# Mutating a minibinder against tRNA pseudouridine synthase A

The target was tRNA pseudouridine synthase A from Bacteroidota.

Target sequence: MSRYFVEFSYDGSGYHGLQKQPNSITIQEVIENNFEKFIGSEINLVLAGRTDTGVHAKQMFAHFDIEKDIEKDIFCKRLNNMLPDDICIESINLVSNDKHARFDAVSRSYEYVISKQKNPFNNKFTYYSKEFLDLDKMNECCHYLLDHSDFKCFSKSNTDVKTYICDVKSAQWKEINNEYRFNITADRFLRNMVRSIVGTMIDVGRSRISNEGFKKILKSRNRSKAGFSAPASGLTLLSIKYNNIFIETWKK

Starting binder, 90 residues: MSSSSNREVIRARRRLRELMREEARRLPREGVKNWEKYYEVFMGLFSYDASELSPEDRRALREIFKRSPEVREAFEQFLRAVRELRRSSQ

Computed backbone of the complex, before any changes:
């Protein structure tokens, strides 16, 4: 029995999220179905995380176990020939059997992109909004995230998450050309968390709530006090970091 | 004050996670069946209320604590830090 991490990317706009679920087309199901056709046996992917309906990923990981030898040198190429154009296998990575795609991840980094101008060539990956946003106010609130640990105020989860502790390592807004870009890195994120943060910071940026109001929201542990969930189209998972666990890597 | 409490929770969480990762590495090597279940229970320390764990999950957690007093102590320290954070955030 050998364990591998598969690295993949996707445009999430045509899918009902990453994780397999009944009665909906998801990224996991599409990869598993084609993987099983290629290998000829059942494969269960253990995902490093979840992305909501419509959220994109430049880098996602999952692990799987297999007893059969696989042709690693051609794995990515063969599987990519079978997959839809909006999903790409980037690599397959041999790991020791005690490594876990979710639990061994050190951090995840997301980017949220707000486009100030309508652009049909990238509108699937942005949130179009003409509003002026005060980045200085929003970046002050980023400092509050770095000093906080309990993010229940940004969680859409009911009662299935009993601790809401996240270690936010960095968070920053930048303006580049006609876009506002938010980058955030943490050891884990709660469901819908980044979109809730972005929606609440938009309220700060347009002066609907003050910086002190943002602090109160953080302490409230109450999702109803936070802003709207920003559209999924603007959110992309950029990377997941692991600490030197890949024994050997075969790239696409 | 609450900034100091937040840093303590993060520190306690990191320590607990590292100790549990070491325990999860041992379980398959010692032939413990359903070791993936123990790994899922370990992550419940961050995702689930212990009162919502199945009897099997609770048994797995107790076995981990018996095998590693350090993990048990780190878990209790983490819970105390979380309680203190919530109290000081009022």
């Amino acid at each position: 029995m050998s364990r591998y991490f598969v690295e993949f990317s996707y445009d999430g706009s045509g899918y009902h999220g990453l994780q397999k679920q009944p009665n909906s087309i998801t990224i996991q199901e599409v990869i598993e179905n084609n993987f099983e056709k290629f290998i000829g046996s059942e494969i269960n992917l253990v995902l490093a995380g979840r992305t909501d309906t419509g959220v994109h990923a430049k880098q996602m990981f999952a692990h799987f176990d297999i007893e059969k030898d696989i042709e690693k040198d051609i794995f990515c190429k063969r599987l990519n020939n079978m997959l839809p154009d909006d999903i790409c296998i980037e690599s397959i990575n041999l790991v020791s059997n005690d490594k876990h795609a979710r639990f061994d991840a050190v951090s995840r980094s997301y980017e949220y992109v707000i486009s100030k101008q309508k652009n049909p060539f990238n509108n699937k990956f942005t949130y179009y909004s003409k509003e002026f946003l005060d980045l200085d106010k929003m970046n002050e609130c980023c400092h509050y995230l770095l000093d906080h640990s309990d993010f229940k105020c940004f969680s859409k989860s009911n009662t299935d998450v009993k601790t809401y502790i996240c270690d936010v390592k960095s968070a920053q807004w930048k303006e580049i050309n006609n876009e506002y870009r938010f980058n955030i890195t943490a050891d884990r994120f709660l469901r819908n968390m980044v979109r809730s943060i972005v929606g609440t910071m938009i309220d700060v940026g347009r002066s609907r709530i003050s910086n002190e109001g943002f602090k109160k929201i953080l302490k409230s542990r109450n999702r109803s006090k936070a802003g709207f969930s920003a559209p999924a189209s603007g959110l992309t998972l950029l990377s997941i970091k692991y600490n030197n666990i890949f024994i050997e890597t075969w790239k696409k | 004050m609450s900034s100091s409490s937040n840093r303590e929770v993060i520190r306690a969480r990191r320590r607990l996670r590292e100790l549990m990762r070491e325990e999860a590495r041992r379980l398959p090597r010692e032939g413990v069946k359903n070791w993936e279940k123990y790994y899922e229970v370990f992550m419940g320390l961050f995702s689930y209320d212990a009162s919502e764990l199945s009897p099997e999950d609770r048994r797995a957690l107790r076995e981990i604590f018996k095998r590693s007093p350090e993990v048990r102590e780190a878990f209790e320290q983490f819970l105390r830090a979380v309680r203190e954070l919530r109290r000081s955030s009022q």

All structures here were modelled, and every effect on binding is a prediction rather than a measurement.

## N6A+W35Y

Predicted binding after N6A+W35Y was far worse than that of the starting design, which remained the template for further mutation. N6, in the binder's first helix, had rested against target D147, H148 and S149, hydrogen-bonding to S149, including its backbone. W35, in helix 2, had only grazed target N97. The variant could not be placed reliably on the target. Alanine has no side-chain group for hydrogen bonding, so losing the N6 amide was the likelier cause, although W35Y may have contributed.

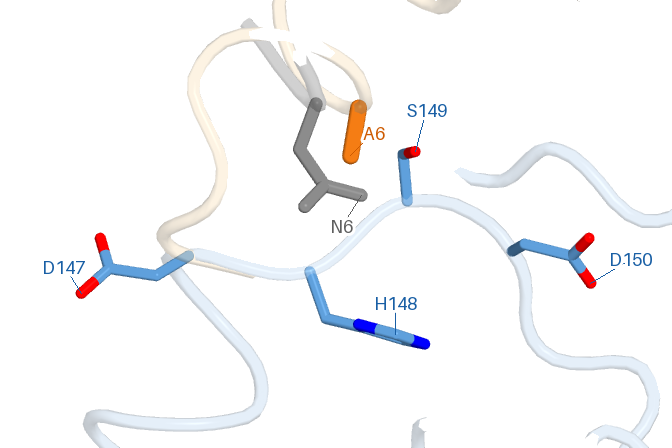
N6A near target D147, H148, S149 and D150, with the variant overlaid on the earlier pose; in close-ups, old side chains are gray, new ones orange and target residues blue. Here and below, any dashes link polar atoms that lie close in one sampled model; some don't hold up in repeat predictions, and the text doesn't count them.

## P28Y+Y48G

P28Y+Y48G was a probable improvement in modelled binding, and this variant became the template. P28, in helix 1, had made no consistent contact, whereas Y28 lay against target N97 and D98 and hydrogen-bonded to N97. Tyrosine suits such a polar loop because it offers both a broad ring and a hydroxyl. In the binder loop after helix 2, Y48 had brushed target K162, and G48 lightly touched target T159, V161 and T163. The new Y28 contacts could explain the gain, but so could a less bulky, more flexible loop.

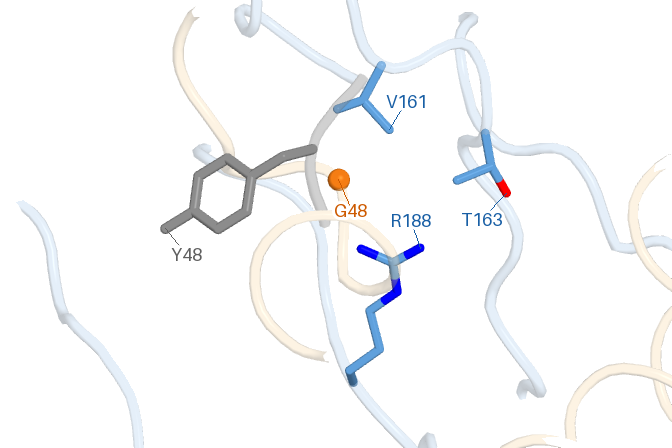
Y48G near target V161, T163 and R188, with the old binder overlaid on the new pose.

## M43V+R86Y

Once M43V+R86Y was introduced, the binder was predicted to be neither tighter nor weaker, so the template stayed. In helix 2, V43 kept methionine's contact with target F103. In helix 4, R86 had formed a salt bridge with target D150 while lying against the like-charged target R221. Y86 touched and hydrogen-bonded to both. Giving up an attraction and a repulsion together may have left little net change.

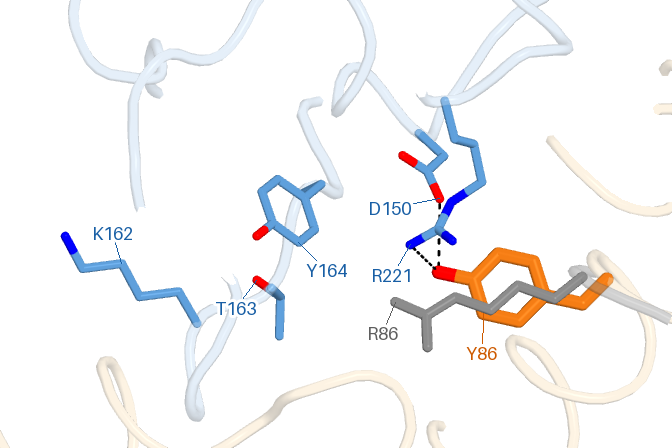
R86Y with target D150, K162, T163, Y164 and R221.

## I10V+Y39H+M43L

The computed effect of I10V+Y39H+M43L on target engagement was negligible, and the variant was not kept. In helix 1, I10 had contacted target S149 and D167, while the shorter V10 reached only D167. In helix 2, H39 preserved tyrosine's contacts with target H100 and F103. L43 stayed against F103 and added target R102, and binder F42 also met F103. These conservative mutations apparently preserved enough of the fit.

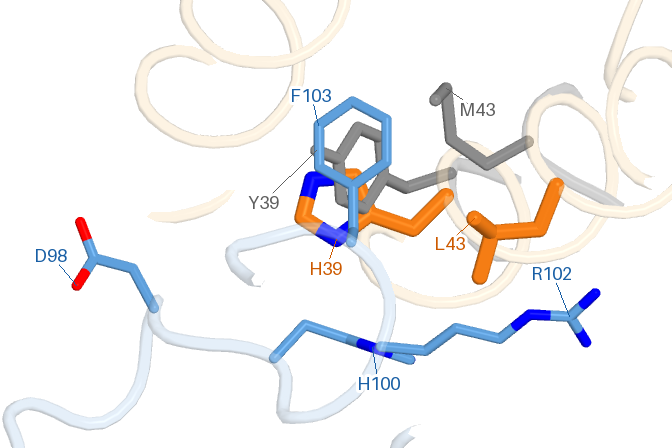
Y39H and M43L with target D98, H100, R102 and F103.

## F78Q+R86N

Applied to the template, F78Q+R86N was predicted to be binding-neutral and was set aside. F78, in helix 4, had covered target T163 and I165, but Q78 made no lasting contact. N86 gave up the salt bridge and only skimmed target D150 and R221. Meanwhile, binder R13 and R21 gained hydrogen bonds to the backbone of target I165 and A105, respectively. Either these compensated, or the lost helix 4 contacts had contributed little.

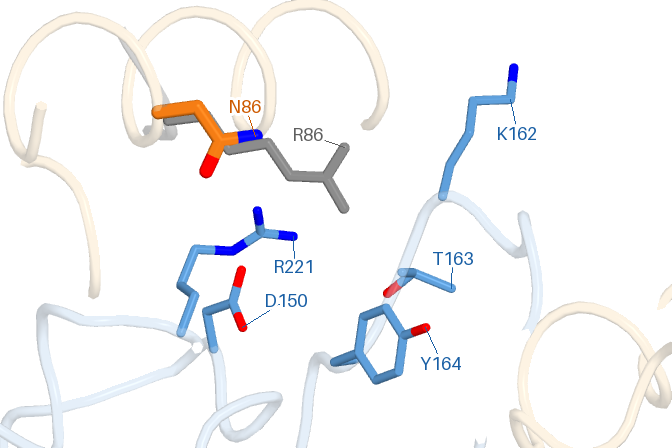
R86N with target D150, K162, T163, Y164 and R221.

## R21V+G44M+G48H

With R21V+G44M+G48H in place, the binder matched the template in predicted binding and did not replace it. R21, in helix 1, had hydrogen-bonded to the backbone of target F103 and formed a salt bridge with target D104. Valine could do neither. M44, in helix 2, lost glycine's faint contact with target R102. H48, however, nestled against target R50, L190 and R191 and hydrogen-bonded to R50, while its backbone bonded to target S157. Gains in the loop may have offset losses in helix 1.

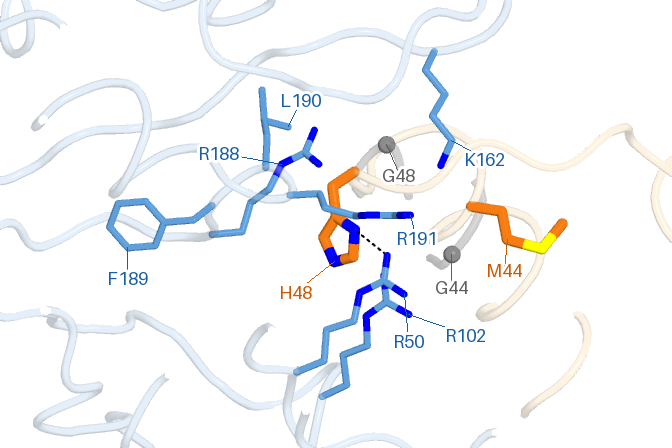
G48H and G44M with target R50, R102, K162, R188, F189, L190 and R191.

## L85I+R86M

Predicted binding after L85I+R86M was on par with that of the template, which was retained. In helix 4, I85 sat at the fringe of target S149 and D150, as leucine had. M86 still leaned on target R221, but without the charge repulsion or the salt bridge to D150. Tyrosine, asparagine and methionine had now all been tolerated here, suggesting that the bridge was dispensable.

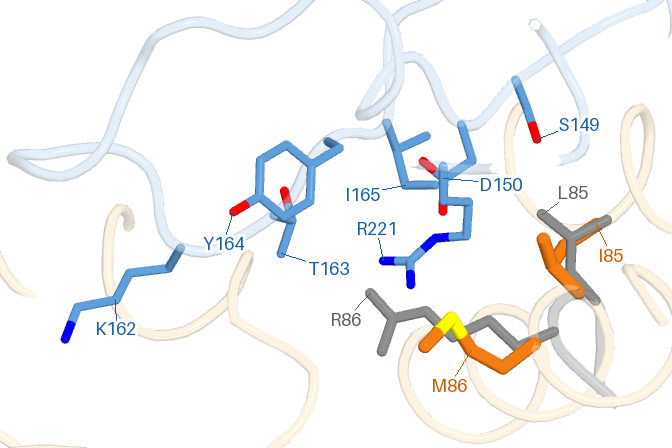
R86M and L85I with target S149, D150, K162, T163, Y164, I165 and R221.

## G44K+S47Q+S89L

G44K+S47Q+S89L was a likely gain in computed binding and became the new template. K44 made no stable contact, where glycine had grazed target R102. In the loop, Q47 kept serine's light contacts with target R102 and R188 and added T163. The clearest change was in helix 4, where S89 had been free and L89 lay against target K219 and R221, whose long carbon chains can accommodate a hydrophobic neighbour. Binder F42 also gained contact with target F103. Lysine favors a helix more than glycine does, so K44 may have helped indirectly, but no mutation could be credited alone.

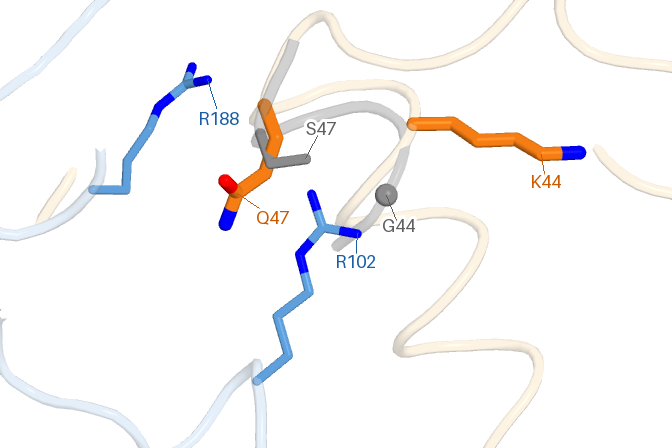
S47Q and G44K with target R102 and R188.

## R13E+F78M

Once R13E+F78M was introduced, the binder became weaker in the prediction, and the variant was dropped. R13, in helix 1, had formed a salt bridge with target D187 while sitting near the positive target R188. E13 still touched target I165 but reversed the charges, pairing with R188 and facing repulsion from D187. Binder R17 now bridged to D187, close to R188, and lost its hydrogen bonds to the backbone of target F103 and A105. Binder M20 gained contact with F103, while M78 lost I165 and only grazed target T163. Since the F78Q variant had been tolerated, the charge reversal was the more plausible cause.

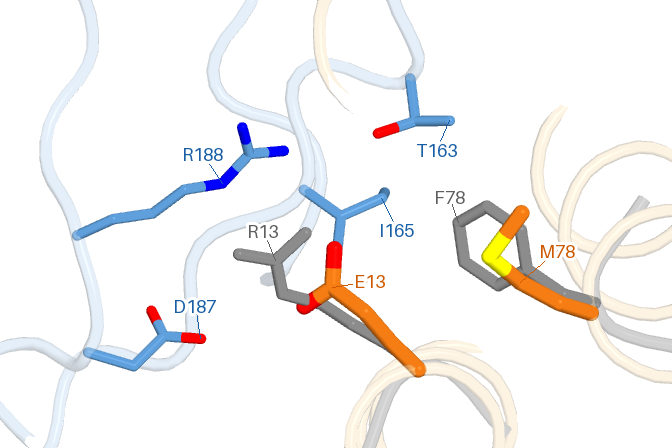
R13E and F78M with target T163, I165, D187 and R188.

## I10A+E36D

The predicted effect of I10A+E36D on target engagement was a large reduction, so the template stood. I10 had spanned target S149 and D167, and E36, in helix 2, had formed a salt bridge with target R3. The variant yielded no trustworthy binding arrangement. Alanine may have been too small to fill a space where valine had sufficed, though the shorter D36 might also have fallen short of R3.

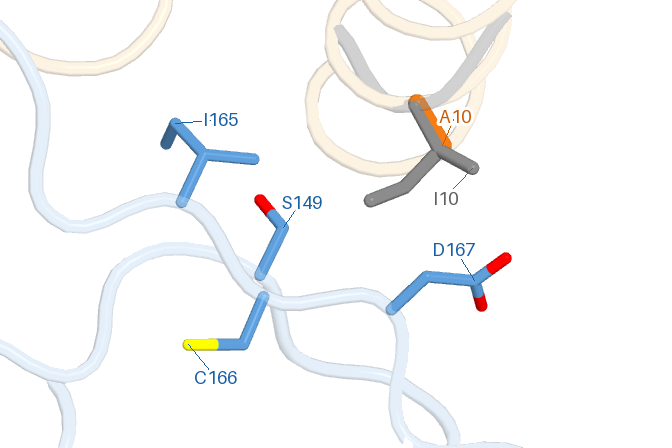
I10A near target S149, I165, C166 and D167, with the variant overlaid on the earlier pose.

## N6L+R25Q

Applied to the template, N6L+R25Q strongly disfavored modelled binding and was discarded. N6 had hydrogen-bonded to the backbone of target D147 and S149. R25, in helix 1, had formed salt bridges with target D98 and D104, despite the nearby positive K99. The variant's position on the target was too uncertain for new contacts to be read. Leucine is close to asparagine in size but lacks its amide. Together with the N6A variant, this pointed to a need for hydrogen bonding at position 6, although losing the R25 bridges could also have mattered.

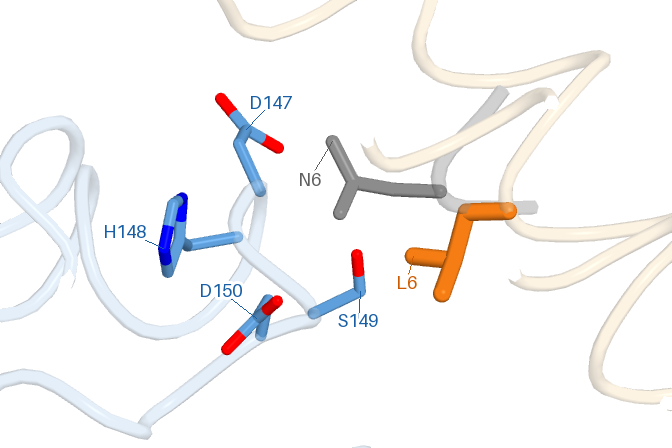
N6L with target D147, H148, S149 and D150.

## I10Y+R13Y+E52V

With I10Y+R13Y+E52V in place, the binder was predicted to underperform the template by a wide margin, and it was not carried forward. Y10 still contacted target S149 and D167. Y13, however, lost the contact with target I165 and the salt bridge to target D187, which it now merely brushed. In the loop, V52 removed a like-charge approach to target D160 and made no contact of its own. As with R13E, losing the arginine was a reasonable suspect, though a bulky ring at position 10 may also have fitted poorly.

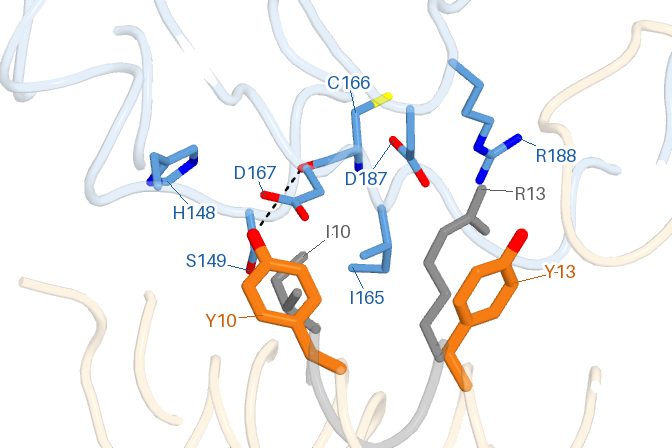
I10Y and R13Y with target H148, S149, I165, C166, D167, D187 and R188.

## I10S+Q47A

Predicted binding after I10S+Q47A was far below that of the template, which was left unchanged. No dependable model of the complex emerged. Q47 had only skirted target R102, T163 and R188, whereas I10 had sat firmly against target S149 and D167. The result echoed the I10A variant and suggested that position 10 needed nonpolar bulk, even though its target neighbours were polar. A share for Q47A could not be excluded.

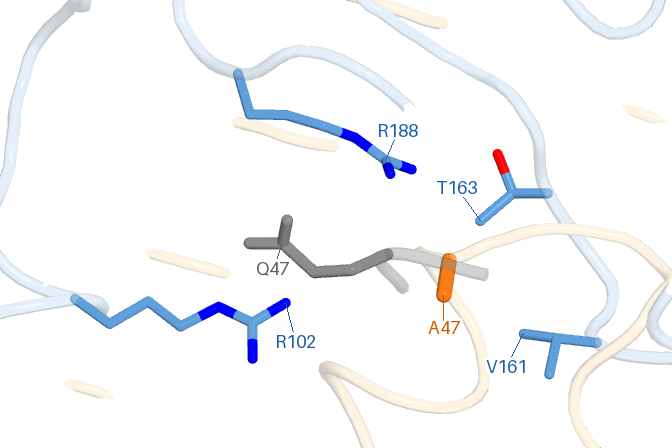
Q47A near target R102, V161, T163 and R188, with the variant overlaid on the earlier pose.

## R17L+Y39R

R17L+Y39R was a probable improvement in predicted binding and was adopted as the template. R17, in helix 1, had touched target F103 and hydrogen-bonded to the backbone of F103 and A105, while L17 only grazed target D187. R39 kept tyrosine's contacts with target H100 and F103 and added a hydrogen bond to the backbone of target D98, despite approaching the positive target R3. Arginine's long chain can lie along rings while its tip donates hydrogen bonds.

Elsewhere, binder V9 met target S149, binder A24 met F103, and binder R13 bonded to the backbone of target I165. Binder E36 lost its bridge to R3. The gain may have come from this wider resettling rather than from either mutation alone.

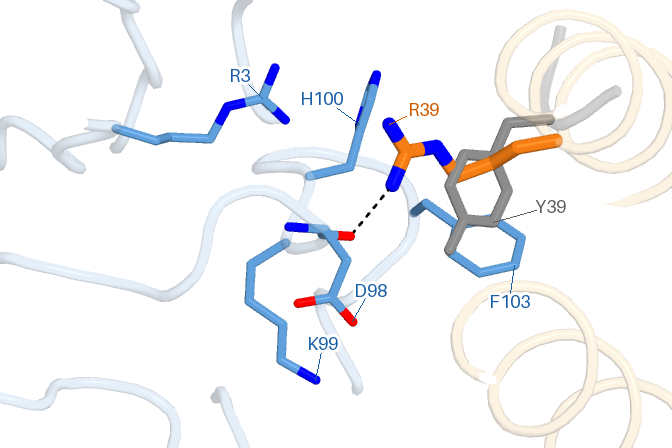
Y39R with target R3, D98, K99, H100 and F103.

## F46R+L89V

Once F46R+L89V was introduced, the binder was expected to hold about as tightly as before, and the template stayed. F46, in helix 2, had only brushed target R188. R46 lay against target F103 and hydrogen-bonded to the backbone of R102 and F103, while the shorter V89 lost target K219. Binder R14, D49 and R86 gained interactions with target D167, K162 and D150, respectively. However, binder R21 and Q47 lost their hydrogen bonds to the F103 backbone, and binder R13 lost its bond to I165. R46 seemed largely to take over existing backbone partners.

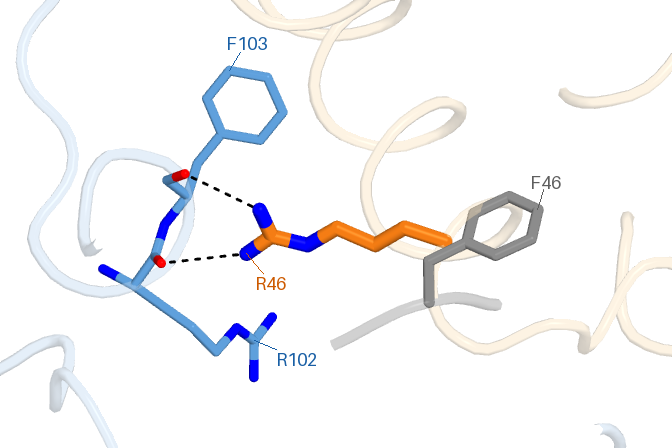
F46R with target R102 and F103.

## The final design

The best design carried R17L+P28Y+Y39R+G44K+S47Q+Y48G+S89L. Its predicted binding was far better than that of the starting design, and its interface was modelled with confidence.

Final sequence: MSSSSNREVIRARRRLLELMREEARRLYREGVKNWEKYREVFMKLFQGDASELSPEDRRALREIFKRSPEVREAFEQFLRAVRELRRSLQ

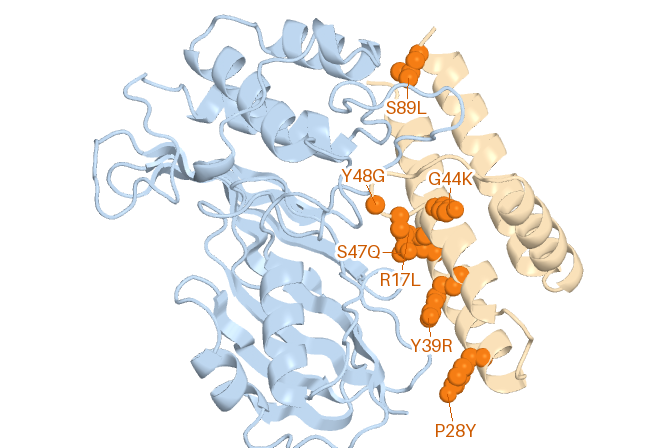
The final complex, with the target in pale blue, the binder in pale orange and side chains that differ from the start as orange spheres.

## What this target wants from a binder

The predictions favored preserving three positions in helix 1: an asparagine at 6 to hydrogen-bond with target S149, a medium-sized branched hydrophobic residue at 10 against target S149 and D167, and an arginine at 13 to pair with target D187 and lie along I165. They disfavored variants with alanine or leucine at 6, alanine, serine or tyrosine at 10, and glutamate or tyrosine at 13. Each of these came with other mutations, so the individual roles remained inferences.

The models also favored surrounding the target loop from N97 to A105. Binder M20, A24 and M43 supplied nonpolar surface around target F103, binder R21, R39 and Q47 hydrogen-bonded to the loop's backbone, and binder Y28 covered target N97 and D98. At the opposite end, binder D49 paired with target R191 and binder L89 rested on target K219.

Binder positions 43, 78 and 86 appeared more forgiving, with methionine, valine and leucine all serving at 43. Overall, the predictions favored extending contact around the target's loops while leaving N6, I10 and R13 intact.